Editing a nanobody against a PemK/MazF family toxin

The target is a type II toxin-antitoxin system PemK/MazF family toxin from a Deltaproteobacteria bacterium.

Target sequence: MHPAARKTVAEGAASLAPPVLPLKRGALHWVSLDKRRPAVILSPEIRNRLANDVIIVPCSTSARAMTWHVQLQRGEAGLSHACMAKCEQIATVPKSWDDPEELGRLSPGRMREVELAVLSALGILVPGVAP

Starting nanobody, numbered sequentially along the chain: QVQLVESGGGLVQAGGSLRLSCAASGFTFSLNQMRWYRQAPGKEREWVAAINPGGDRTYYADSVKGRFTISRDNAKNTVYLQMNSLKPEDTAVYYCNVDVMSPDAPGERYWGQGTQVTVSA

The predicted pose of the binder on its target:
């Protein structure tokens, strides 16, 4: 049986990977979670290089909007639809080897919004930042 | 519904060239990153190349860099893979791939039926 117009087979590859693009903080990648989701790489590059996993913030097209979400726009960082970076849903995921390319990158200002939303989700106050 | 239809595969001698095409429908092609994968018999499917929506950023597996070129024509909703200097180890079924995010739901991963590329020594 040939895989024609079908959804992907769940093929995780934890073996020796070929040299591919480095995982950069603030880049978006498609990741396999409950489903395929765009995700913002949150962990710093040194950790991404040394560890077997990366820390991400997943994105969703959900209509919910909370103070710990960052609204990303259609066309921003390679996104085809507007979506929410759900910064309370921080996750550690294994590095993916089957689609290593980045989707795009957040601007530095947008990445700062994500960082602040993560801190907000954790209840951490940032000195000098107005509510 | 999302559909991806690959074509252009065939039998070619080592050192030869082929151009694969993937006709896409059922989603906004010009806004989505597109990929090529391949699967040789008895092996896992492996990533080959990707191209961003605008066509100005391309990515390649090390095994094909310098030999393969991915491109797209957003007016024709088609992505291409130009394969030059083909080697027997390039023999595989080649698949077009897209992840499409829908409103109210996580993204979905879609594949074409694949097109066979066979490179003889």
């Amino acid at each position: 049986m040939h895989p024609a117009a079908r959804k992907t087979v769940a093929e995780g590859a934890a073996s020796l990977a070929p040299p591919v693009l480095p995982l950069k903080r603030g880049a978006l990648h498609w990741v396999s979670l409950d489903k395929r989701r765009p995700a913002v790489i949150l962990s710093p590059e040194i950790r991404n290089r040394l560890a077997n996993d990366v820390i991400i913030v997943p994105c969703s097209t959900s209509a919910r909007a909370m103070t710990w979400h960052v609204q990303l726009q259609r066309g921003e960082a390679g996104l085809s639809h507007a979506c929410m970076a759900k910064c309370e849903q921080i996750a550690t995921v294994p590095k993916s080897w089957d689609d290593p390319e980045e989707l795009g990158r957040l601007s530095p200002g947008r990445m700062r919004e994500v960082e602040l939303a993560v801190l907000s989700a954790l209840g951490i106050l940032v000195p000098g930042v107005a509510p | 519904q999302v559909q991806l239809v690959e074509s252009g595969g065939g039998l070619v001698q080592a050192g030869g060239s082929l151009r694969l095409s993937c006709a896409a429908s059922g989603f906004t092609f010009s806004l989505n990153q597109m990929r090529w994968y391949r699967q040789a018999p008895g092996k896992e499917r492996e990533w080959v190349a990707a191209i961003n929506p605008g066509g100005d950023r391309t990515y390649y597996a090390d095994s094909v860099k310098g030999r393969f070129t991915i491109s797209r024509d957003n007016a024709k909703n088609t992505v291409y893979l130009q394969m030059n200097s083909l080697k027997p180890e390039d023999t595989a079924v080649y698949y077009c791939n897209v992840d499409v995010m829908s409103p109210d739901a996580p993204g979905e991963r879609y594949w074409g039926q694949g097109t066979q590329v066979t490179v003889s020594a």

All structures and outcomes here are computed predictions, not measurements.

Problem: Do the binder edits Arg35Leu and Gly107Ser bring a gain in affinity?

Solution: No, predicted affinity falls sharply. Arg35 in CDR1 forms salt bridges with target Asp99 and Glu101, which leucine cannot make, and Gly107 in CDR3 hydrogen-bonds backbone to backbone with target Arg36. The variant has no reliable pose, and either edit could be responsible.

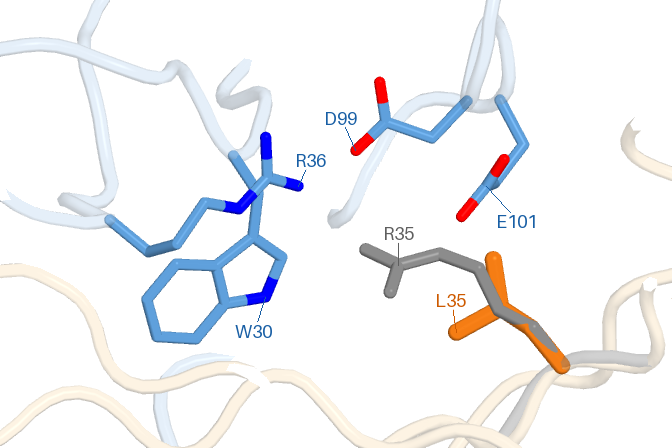
Arg35Leu on the earlier pose, with the old side chain gray, the new one orange, and target Trp30, Arg36, Asp99 and Glu101 blue. In every panel, a dashed line is a polar contact in that particular model; the text counts only contacts that most of the models share.

Problem: Are Asp99Glu and Met101Gly, both in CDR3, expected to increase affinity?

Solution: No, a decrease is expected. Glutamate preserves the salt bridge to target Arg36, but glycine gives up methionine's packing against target Trp30, Pro38, Thr61 and Cys83. The pose shifts, and hydrogen bonds to target Thr61 and Arg36 disappear. Lost packing is a plausible cause, though neither edit is tested alone.

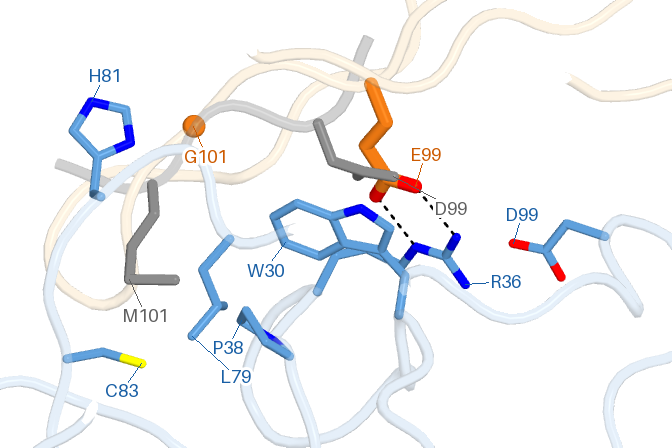
Met101Gly and Asp99Glu near target Trp30, Arg36, Pro38 and Cys83.

Problem: What is the call on Gln33Lys in CDR1: keep, cut or indifferent?

Solution: Cut; modelled binding is far worse. Gln33 hydrogen-bonds to target Glu101 and rests against target Leu103, while the lysine variant cannot be placed with confidence. A positive charge looks attractive beside glutamate, so the shorter amide's geometry may matter more than charge.

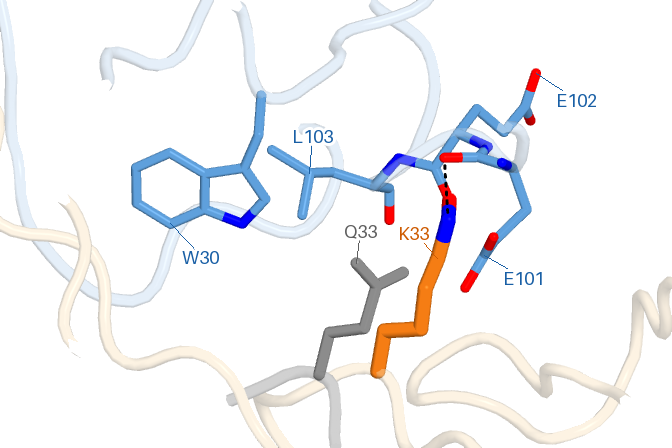
Gln33Lys near target Glu101, Glu102 and Leu103.

Problem: Are Gly107Ala and Arg109Ser a gain-of-affinity pair in CDR3?

Solution: No, predicted affinity drops steeply, and no dependable pose emerges. Serine cannot reproduce Arg109's salt bridges to target Asp98 and Asp99. Alanine adds a methyl group where the loop meets the backbone of target Arg36, which may also hurt.

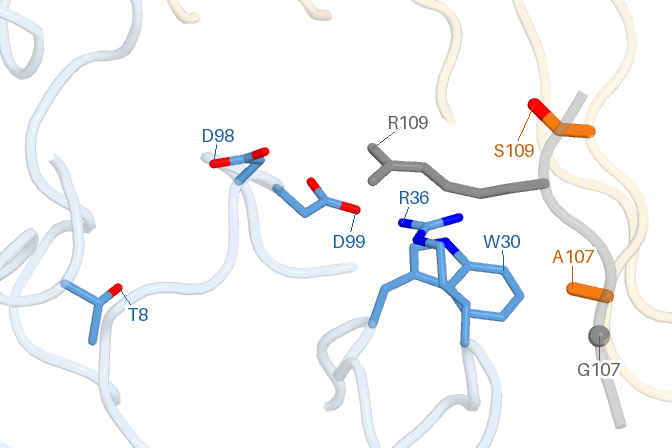
Arg109Ser and Gly107Ala near target Arg36, Asp98 and Asp99.

Problem: Should Ala50Val in CDR2 and Glu108Lys in CDR3 raise affinity?

Solution: No, it is expected to fall. Ala50 lies against target Glu101, whereas the bulkier valine meets target Pro100 in a shifted pose. Glu108 has no steady partner, and lysine only grazes target Arg36. New hydrogen bonds to target Asp98 apparently fail to offset losing binder Leu31's packing and Gln33's bond to target Glu101.

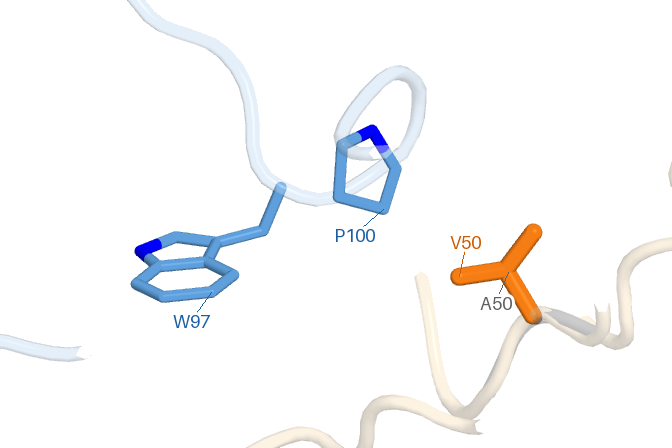
Ala50Val near target Trp97 and Pro100, with the old binder laid onto the new pose.

Problem: Keep, cut or indifferent: Asn32Tyr in CDR1 with Asp99His in CDR3?

Solution: Cut; predicted binding is much weaker and the pose uncertain. Histidine removes the negative charge that pairs with target Arg36. Tyrosine puts a large ring where asparagine only brushes target Ser80. Their effects cannot be separated here.

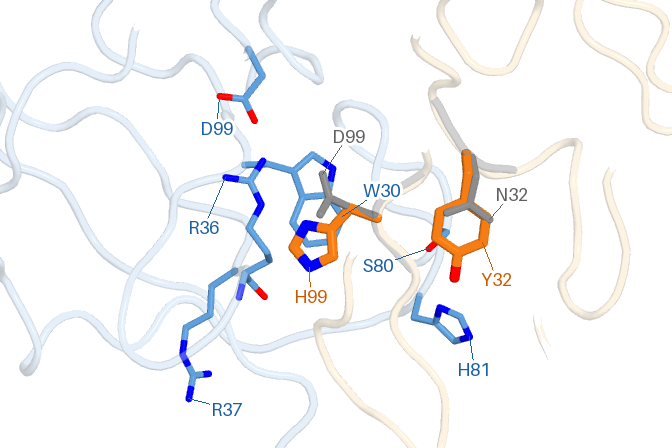
Asp99His and Asn32Tyr on the earlier pose, near target Trp30, Arg36 and Ser80.

Problem: Does the binder gain affinity from Arg35Ile and Pro103Ala?

Solution: No, a large loss is predicted, with no convincing pose. Again a hydrocarbon replaces the arginine facing target Asp99 and Glu101, probably a poor match for those acids. CDR3 also loses a rigid proline that leans on target His81, which may contribute.

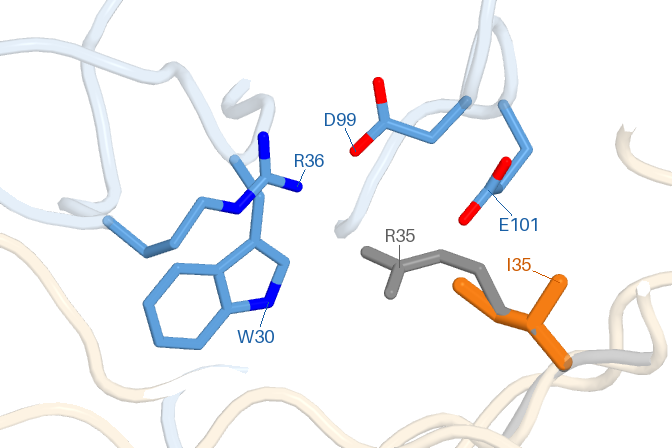
Arg35Ile on the earlier pose, near target Asp99 and Glu101.

Problem: Are Asn32Thr in CDR1 and Asp104Ser in CDR3 expected to increase affinity?

Solution: Yes, an increase is expected, and this variant replaces the starting design as the running best. Thr32 skims target Ser80 just as asparagine does, while binder positions 104 and 105 lose their backbone hydrogen bonds to target Thr61. These contacts do not explain the gain.

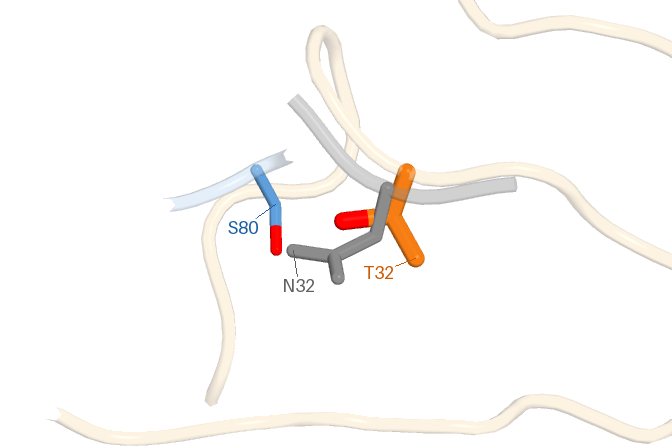
Asn32Thr beside target Ser80.

Problem: What is the call on Arg109Asn: keep, cut or indifferent?

Solution: Cut; computed binding worsens greatly. Arginine lies along target Arg36 and, despite their like charges, forms salt bridges with target Asp98 and Asp99. Asparagine retains only a faint contact with Arg36. This lone edit suggests that the position needs arginine's reach, charge or both.

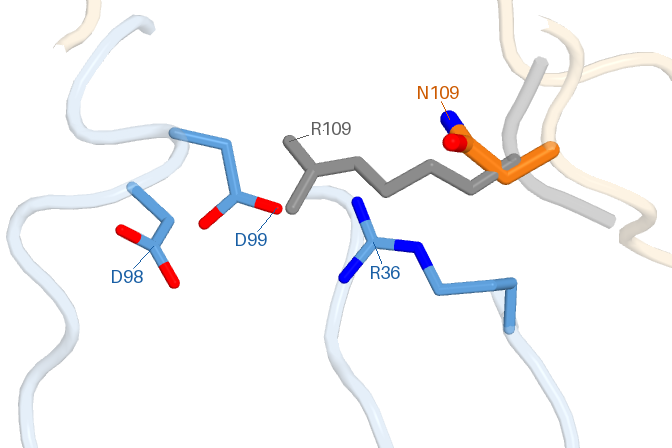
Arg109Asn near target Arg36, Asp98 and Asp99.

Problem: Is Gly107Arg a gain-of-affinity edit?

Solution: No, it greatly reduces predicted affinity and leaves no trustworthy pose. Glycine's backbone bond to target Arg36 may require a close approach or a conformation that side chains hinder. That would also fit the earlier serine and alanine variants.

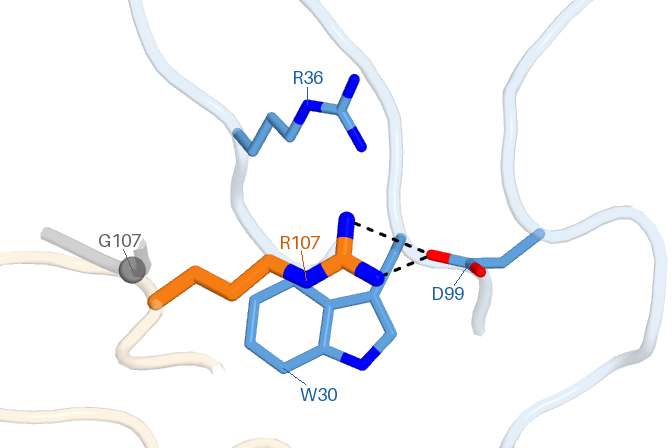
Gly107Arg near target Trp30, Arg36 and Asp99.

Problem: Should affinity rise with Thr32Ile in CDR1 and Tyr59Glu in CDR2?

Solution: No, a large decrease is expected, and the pose is unresolved. Tyr59 rests against target Glu101 and Glu102, where another glutamate would probably be repelled. Thr32 makes little contact with target Ser80, but isoleucine could still share the blame.

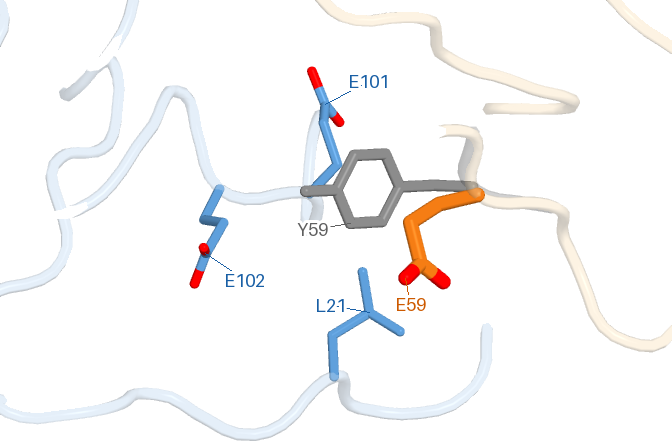
Tyr59Glu on the earlier pose, near target Leu21, Glu101 and Glu102.

Problem: Keep, cut or indifferent: Pro53Gly with Thr58Ile, both in CDR2?

Solution: Keep; predicted binding improves, and both edits join the running best. Neither position contacts the target steadily, before or after, but framework Trp47 gains packing against target Glu101. The benefit may be indirect, perhaps through how CDR2 settles.

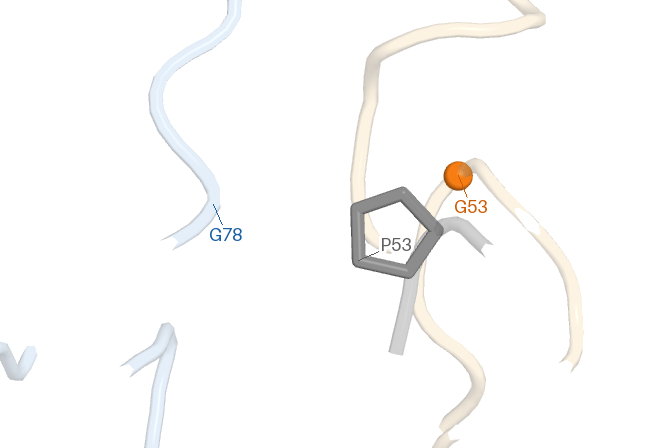
Pro53Gly with target Gly78.

Problem: Is Ala105Ser in CDR3 a gain-of-affinity edit?

Solution: Yes, predicted affinity improves, making this the running best. Alanine has no steady contact, and serine only just reaches target Thr61. The larger changes are in the framework: Val2 and Gln3 hydrogen-bond to the backbones of target Ala5 and His2, and Arg45 forms a salt bridge with target Glu11. Serine's own contact does not explain these distant gains.

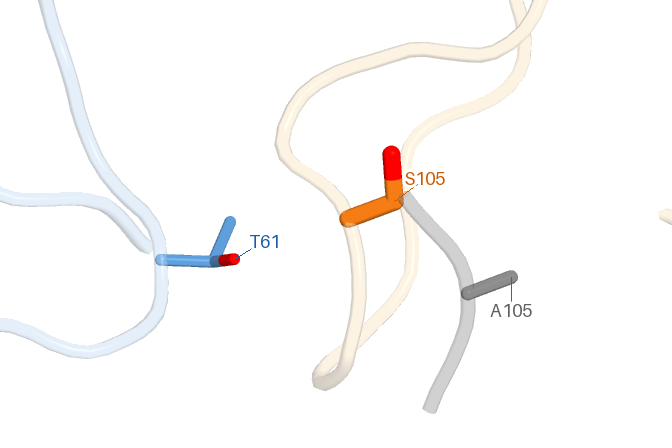
Ala105Ser near target Thr61, with the old binder laid onto the new pose.

Problem: Are Asp99Ser and Arg109Tyr expected to increase the binder's affinity?

Solution: No, a steep decrease is expected. Ser99 hydrogen-bonds to target Arg36, and Tyr109 to target Arg36 and Asp99, but both positions lose their salt bridges. Binder Arg45 also loses its bridge to target Glu11, and Met101 some of its packing. Neutral hydrogen bonds seem a poor substitute for paired charges here.

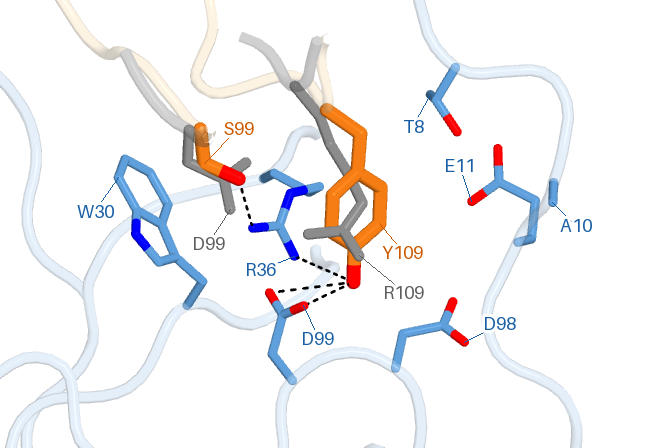
Arg109Tyr and Asp99Ser near target Thr8, Trp30, Arg36, Asp98 and Asp99.

Problem: What is the call on Gly107Ile with Arg109Asn: keep, cut or indifferent?

Solution: Cut; modelled binding is far weaker, with no reliable placement. Branched isoleucine may obstruct the backbone bond to target Arg36, and asparagine cannot form arginine's salt bridge to target Asp99. Both positions have already proved sensitive to lone edits.

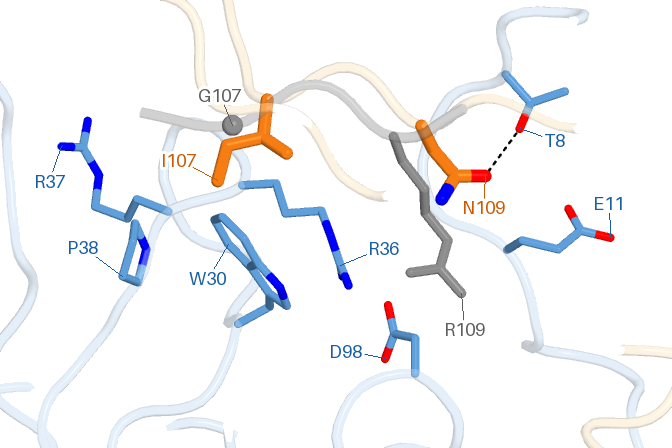
Arg109Asn and Gly107Ile near target Thr8, Trp30, Arg36 and Asp98.

Problem: Do Asp99Arg and Tyr110Ser in CDR3 bring a gain in affinity?

Solution: No, predicted affinity falls sharply and the pose becomes uncertain. Arginine puts a positive charge where aspartate pairs with target Arg36, while serine removes the ring lying against target Ala5 and Lys7. Repulsion and lost packing could both contribute.

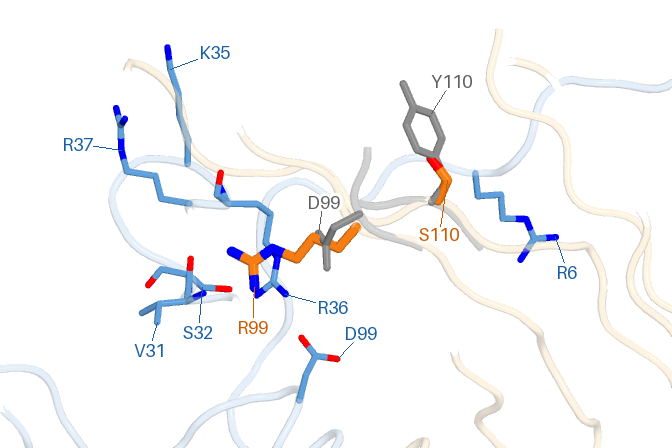
Asp99Arg and Tyr110Ser on the earlier pose, near target Arg6, Lys35, Arg36 and Arg37.

The best design overall carries Asn32Thr, Pro53Gly, Thr58Ile, Asp104Ser and Ala105Ser. It is predicted to bind far better than the start, with a confidently modelled interface.

Final sequence: QVQLVESGGGLVQAGGSLRLSCAASGFTFSLTQMRWYRQAPGKEREWVAAINGGGDRIYYADSVKGRFTISRDNAKNTVYLQMNSLKPEDTAVYYCNVDVMSPSSPGERYWGQGTQVTVSA

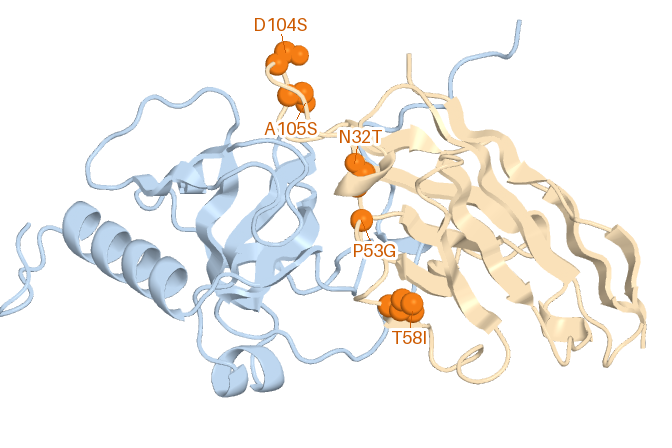
The final complex, with the target pale blue, the binder pale orange and side chains that differ from the start as orange spheres.

The predictions favor a binder that complements this target's mixed charges: an acid at binder position 99 for target Arg36, and arginines at 35 and 109 for the acidic patch around target Asp99. They also favor glycine at 107 for backbone pairing and glutamine at 33 for hydrogen bonding to target Glu101. The evidence is cleanest at 33, 107 and 109, each edited alone. Paired edits suggest retaining hydrophobic Met101 against target Trp30 and Pro38, small Ala50, and aromatic Tyr59 and Tyr110.

The predicted gains come from positions with little side-chain contact, and the best design also engages the target's N-terminal segment. The changes to avoid are neutralizing or reversing the central charges, adding a side chain at binder position 107, stripping away large packing residues, and placing an acid against target Glu101 and Glu102.